# Shaping a nanobody against a DUF6922 protein

A tryptophan, set among leucine, isoleucine, phenylalanine and several charged residues, is the landmark of this mostly helical site. The target is a DUF6922 domain-containing protein from Puia dinghuensis, possibly just one domain of it, and the binder is a 113-residue nanobody. Every structure and binding effect here is a model's informed guess, not a measurement.

Target sequence: MKNTLSPKNEAKSENPNLPPRLFWEFIYEKMKWQTGYETVIERVLDRGNDHEIEELIRFYGWDKVLMVLKDRPIYLMDHCIERACKLFGINKEDTVCYKRKVERGHGWL

Starting nanobody: EVQLVESGGGVVQPGGSLRLSCVASRITFRSFTMAWYRQTPGNQRDWLATIFSSGITGYADSVKGRFTVSRDNAKNTVYLQMNSLRPEDTALYYCRDNRGDYWGQGTLVTVSS

Numbering runs sequentially along each chain, not by an antibody scheme. At the start, the binder's framework W47 rests against target W62, F88 and G89. Its CDR2 loop meets target E54, I57, R58, W62 and L87, while its T33 in CDR1 touches target L87 and its R96 in CDR3 lies near target K86. All substitutions are in the binder, each trial building on the best design so far.

Trial 1. S53→P replaces a CDR2 serine that only grazes target H51 and E54. Against the starting design, the predicted advantage goes to the variant, and the proline stays. It only brushes target E54, so contacts do not explain the gain; its ring may steady the loop.

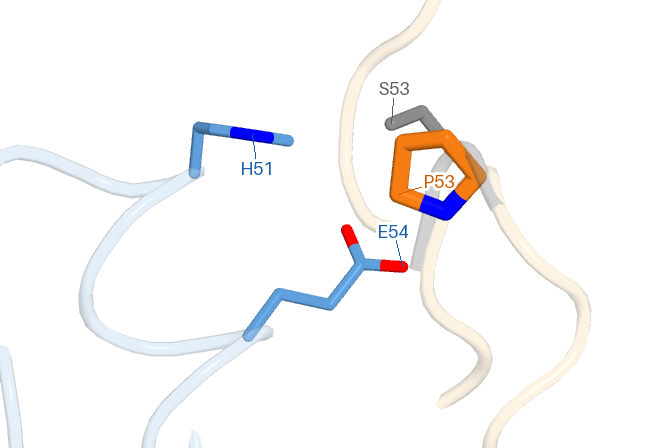
S53→P beside target H51 and E54, with the old side chain in gray, the new one in orange and target residues in blue. Each close-up shows one of several predicted models, with close polar atoms joined by dashes; some don't hold up in repeat predictions, and the text doesn't count them.

Trial 2. F52→W enlarges a CDR2 ring that lies against target E54 and I57. Benchmarked against the best design so far, the variant ranks far lower for predicted binding. No reliable pose emerges, and the indole may be too large for this spot.

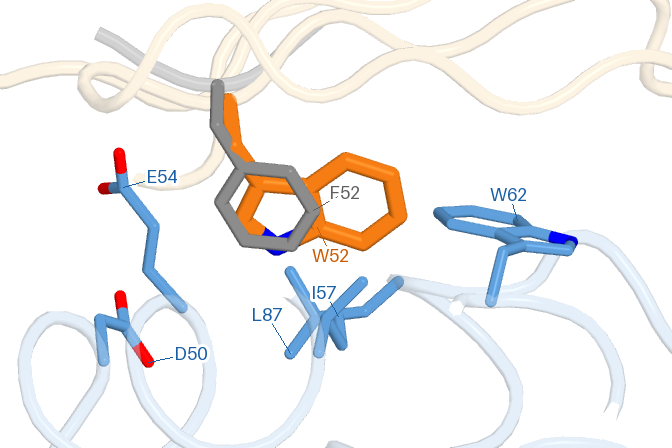
F52→W laid onto the earlier design's pose, with target D50, E54, I57, W62 and L87.

Trial 3. F52→G removes that same ring, while G58→Y adds one in CDR2 where glycine skims target W62. The pair is predicted to be strongly unfavorable for binding. The model cannot place the binder with confidence. Lost packing at 52, crowding at 58 or both could be responsible.

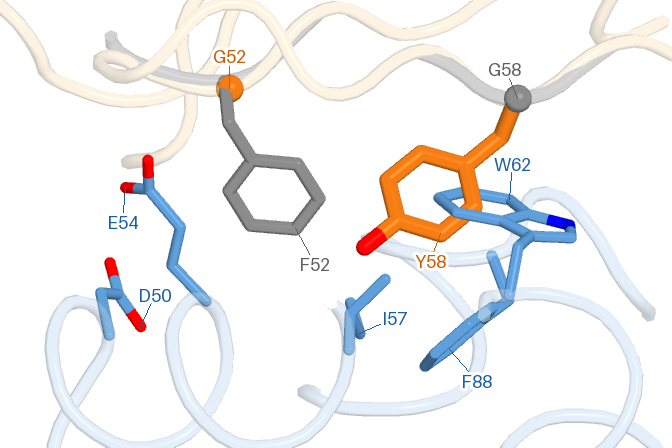
F52→G and G58→Y laid onto the earlier design's pose, with target D50, E54, I57, W62 and F88.

Trial 4. T57→M lengthens a CDR2 residue at the fringe of target W62. If tested, it is expected to come out behind the best design so far. Methionine touches the target just as lightly, so the contacts offer no explanation.

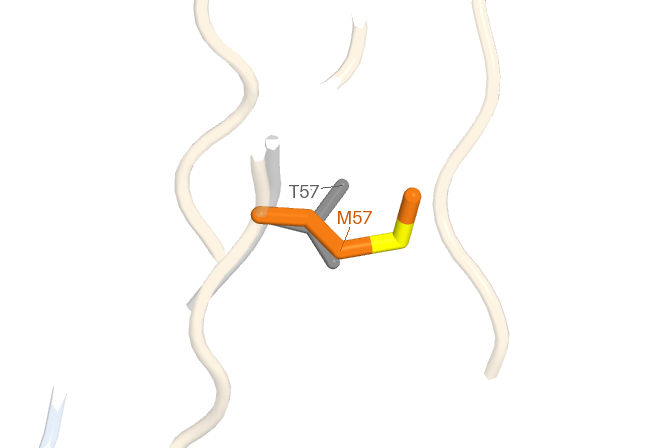
T57→M, with no target residue close enough to draw.

Trial 5. P53→L changes the proline that brushes target E54, and R96→F removes a positive charge near target K86. The predicted takeaway is that binding holds about steady, so neither is kept. Binder L53 remains peripheral, F96 leans on target K86, and binder D101 gains a salt bridge to that lysine. These gains may be offset by losing the proline, but the trial cannot separate the effects.

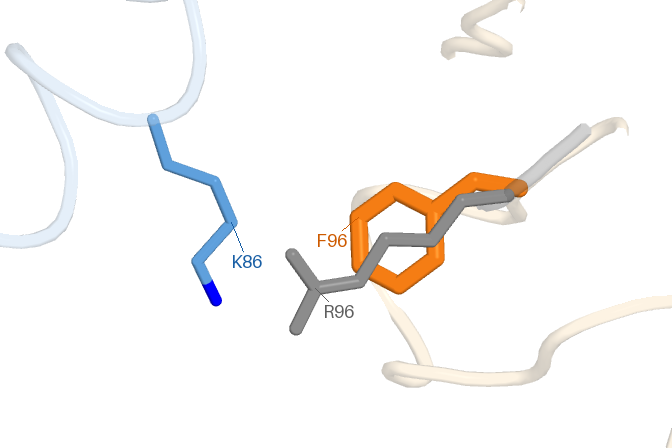
R96→F beside target K86.

Trial 6. F52→L trims the ring lying on target E54 and I57, and T57→S removes a methyl group at the edge of target W62. The predicted advantage goes to the variant, and both are carried forward. Binder L52 keeps the contact with target E54 but not I57, while S57 stays marginal. A medium-sized side chain may fit position 52 more comfortably, though either substitution could supply the gain.

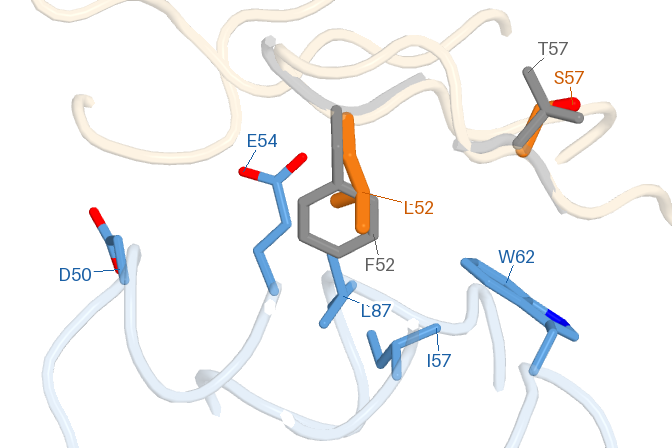
F52→L and T57→S, with target D50, E54, I57, W62 and L87.

Trial 7. R96→K swaps an arginine that now lies against target K86, despite their like charges. Set beside the best design so far, the variant ranks lower for predicted binding. Lysine keeps the nearby charge but loses the packing, although binder P53 settles onto target E54. Arginine's broad, flat end probably offers contact that helps offset the repulsion.

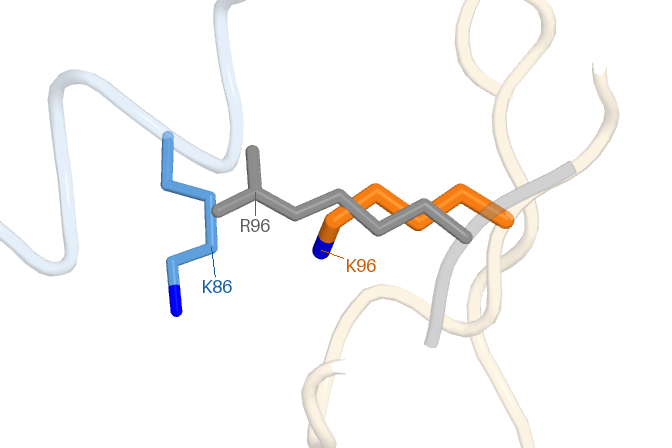
R96→K beside target K86.

Trial 8. I56→R replaces a CDR2 isoleucine resting on target R58, and S57→I enlarges the serine near target W62. Together they are predicted to be very unfavorable for binding. Binder R56 contacts target I57 and R58, while the new isoleucine hardly meets the target. Repulsion between the arginines is plausible, but added bulk at binder position 57 may contribute.

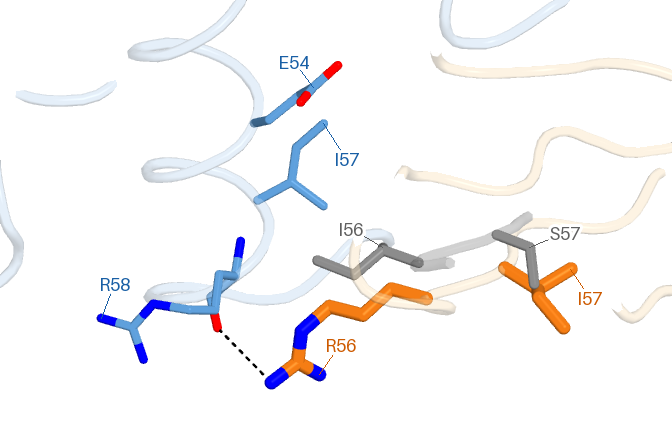
I56→R and S57→I, with target E54, I57 and R58.

Trial 9. P53→S restores the serine beside target E54, and G58→A adds a methyl group where glycine skims target W62. This pair is expected to finish behind the best design so far. Binder A58 meets target W62, S53 and T33 hydrogen-bond to target E54, and T33 touches target L87. However, binder S54 loses both its hydrogen bonds to target E54, and W47 leaves target F88. The new contacts apparently do not repay those lost.

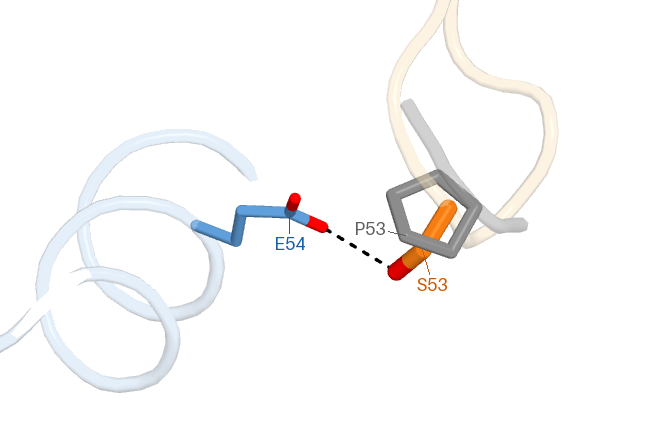
P53→S beside target E54, with the old binder laid onto the new pose.

Trial 10. S57→K puts a long, charged side chain in place of the serine bordering target W62. The upshot is that predicted binding deteriorates. Lysine makes only the same glancing contact. As with methionine, any cost of the larger residue may lie within the binder's own loop.

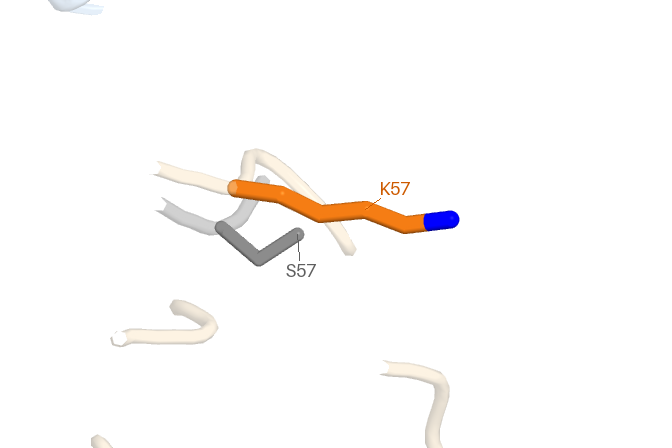
S57→K, with no target residue close enough to draw.

Trial 11. T50→L replaces a CDR2 threonine that sits against target W62 and hydrogen-bonds to the backbone of target L87. The predicted advantage goes to the best design so far, by a wide margin. The variant has no dependable pose. Leucine is bulkier and has no hydroxyl, so it probably both crowds the spot and forfeits the bond.

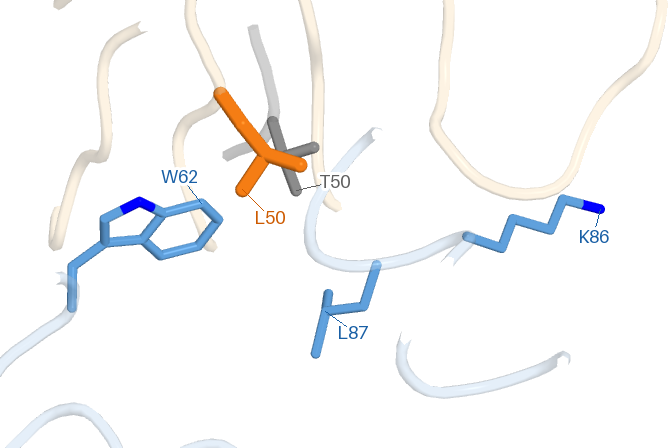
T50→L, with target W62, K86 and L87.

Trial 12. R30→S changes a CDR1 residue with no stable target contact, and S57→T restores the threonine near target W62. The variant ranks below the best design so far for predicted binding. Neither position gains a contact, and binder R96 and N98 stop packing against target K86. This suggests an indirect shift, which cannot be assigned to either substitution.

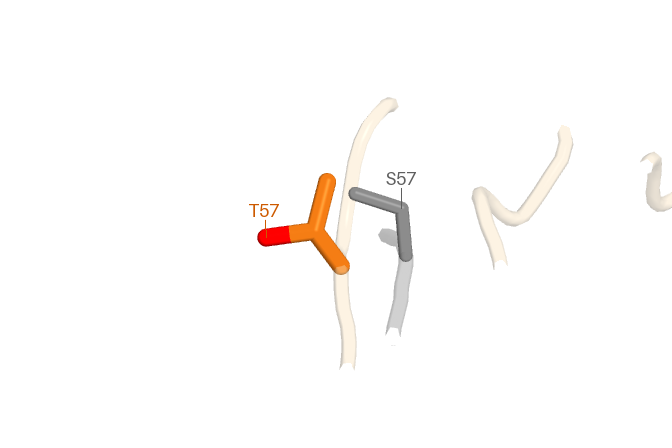
S57→T, with no target residue close enough to draw.

Trial 13. T50→D puts an acid in place of the threonine that touches target W62 and bonds to the L87 backbone. It is predicted to be highly unfavorable for binding. No trustworthy pose is found. Aspartate normally cannot donate a side-chain hydrogen bond, and burying its charge beside a tryptophan is likely costly.

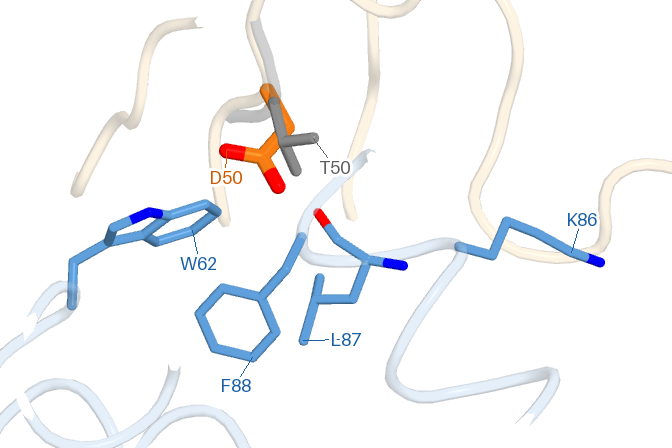
T50→D laid onto the earlier design's pose, with target W62, K86, L87 and F88.

Trial 14. T50→P exchanges that threonine, with the same two contacts, for a compact ring. If tested, it is expected to land far behind the best design so far. Proline still packs against target W62, but the bond to target L87 is gone. That points to the hydroxyl's importance, although proline may also distort the binder's backbone.

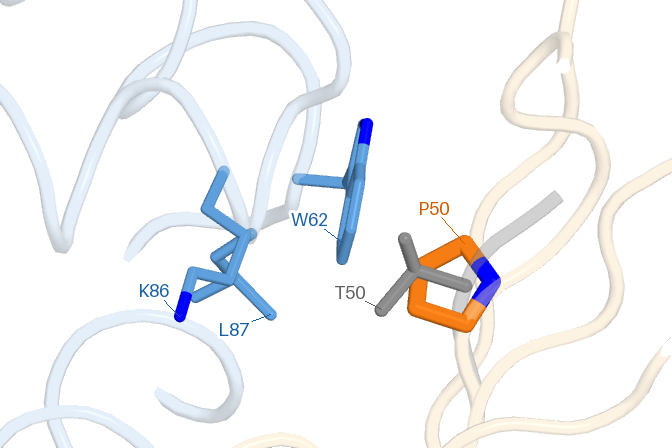
T50→P, with target W62, K86 and L87.

Trial 15. R99→N shortens a CDR3 arginine that scarcely touches target D50. The takeaway is that predicted binding improves, and the asparagine is kept. It hydrogen-bonds to target D50, suggesting that a short, well-placed polar group serves better here than a long, mobile opposite charge.

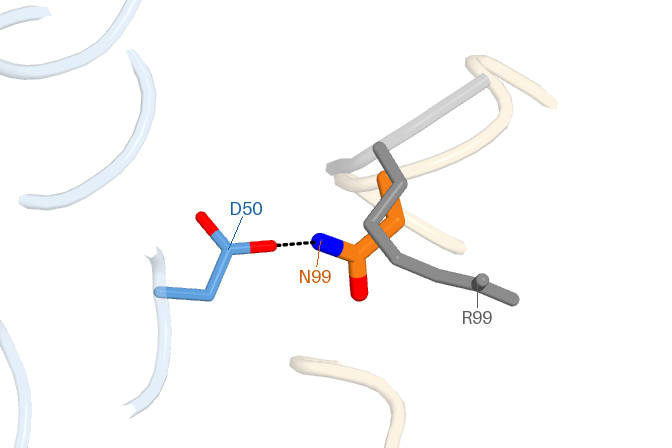
R99→N beside target D50.

Trial 16. F32→H changes a CDR1 residue without lasting target contact, and N98→L replaces a CDR3 residue that rests on target K86 and hydrogen-bonds to it through the binder's backbone. The predicted advantage lies with the variant, and both are retained. Binder H32 stays off the target, while L98 preserves both interactions. Leucine may better suit the lysine's hydrocarbon stem, but an indirect contribution from histidine remains possible.

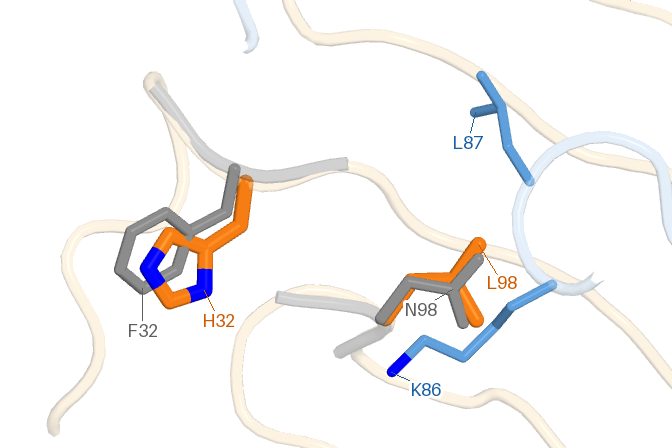
F32→H and N98→L, with target K86 and L87.

Trial 17. G58→R enlarges the glycine next to target W62, and R96→Q neutralizes the arginine lying on target K86. Compared with the best design so far, the variant ranks much lower for predicted binding. The new arginine contacts target W62 and F88 and bonds to the F88 backbone, while Q96 only grazes target K86. Binder L52 gains target I57 and W62, and I56 also reaches W62. But binder W47 loses target W62 and F88, and T50 loses W62. The arginine may be displacing the core contacts, with weaker packing at 96 adding to the cost.

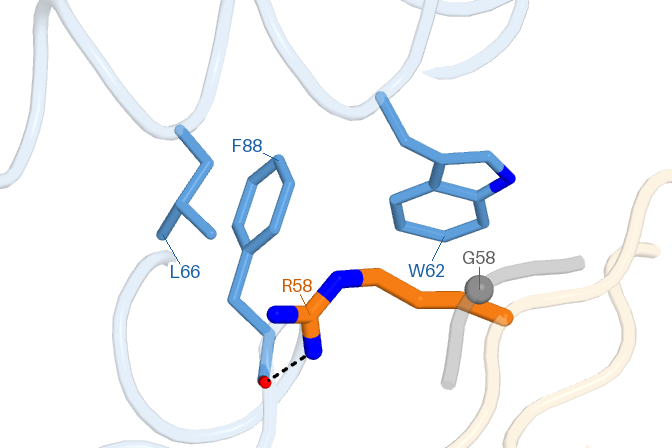
G58→R, with target W62, L66 and F88.

The best design overall comes from trial 16 and carries F32→H, F52→L, S53→P, T57→S, N98→L and R99→N. Its predicted binding is far better than the start's, and its modelled interface is confident.

Final nanobody: EVQLVESGGGVVQPGGSLRLSCVASRITFRSHTMAWYRQTPGNQRDWLATILPSGISGYADSVKGRFTVSRDNAKNTVYLQMNSLRPEDTALYYCRDLNGDYWGQGTLVTVSS

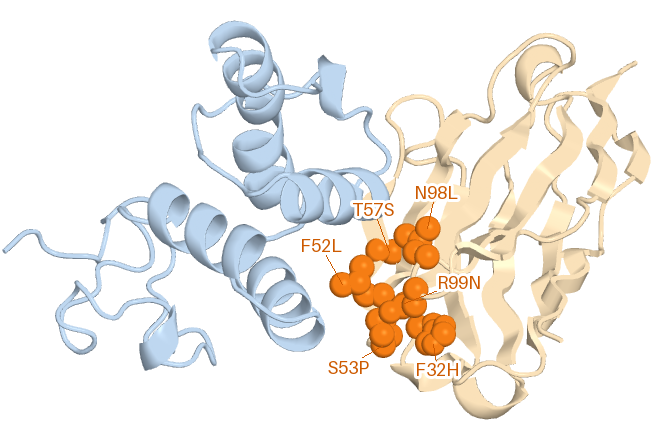
The final complex, with the target in pale blue, the binder in pale orange and side chains that differ from the start as orange spheres.

The predictions favor covering target W62, F88 and G89 with the binder's aromatic W47, alongside a small hydroxyl-bearing T50 that meets target W62 and bonds to the L87 backbone. In CDR2, they favor a medium-sized hydrophobic L52 against target E54 and L87, proline at 53, S54 hydrogen-bonding to target E54, and an uncharged I56 on target R58. In CDR3, they favor side chains that pack along target K86, as R96 and L98 do. The polar N99 also helps, although its bond to target D50 is not among the final design's main contacts.

The predictions argue against losing the hydroxyl at binder position 50, tryptophan at 52, lysine at 96 and larger side chains at 57. Glycine at 58 looks safest, though every replacement came with a second substitution. Above all, they discourage adding contacts at the expense of those that binder W47, T50 and S54 already make.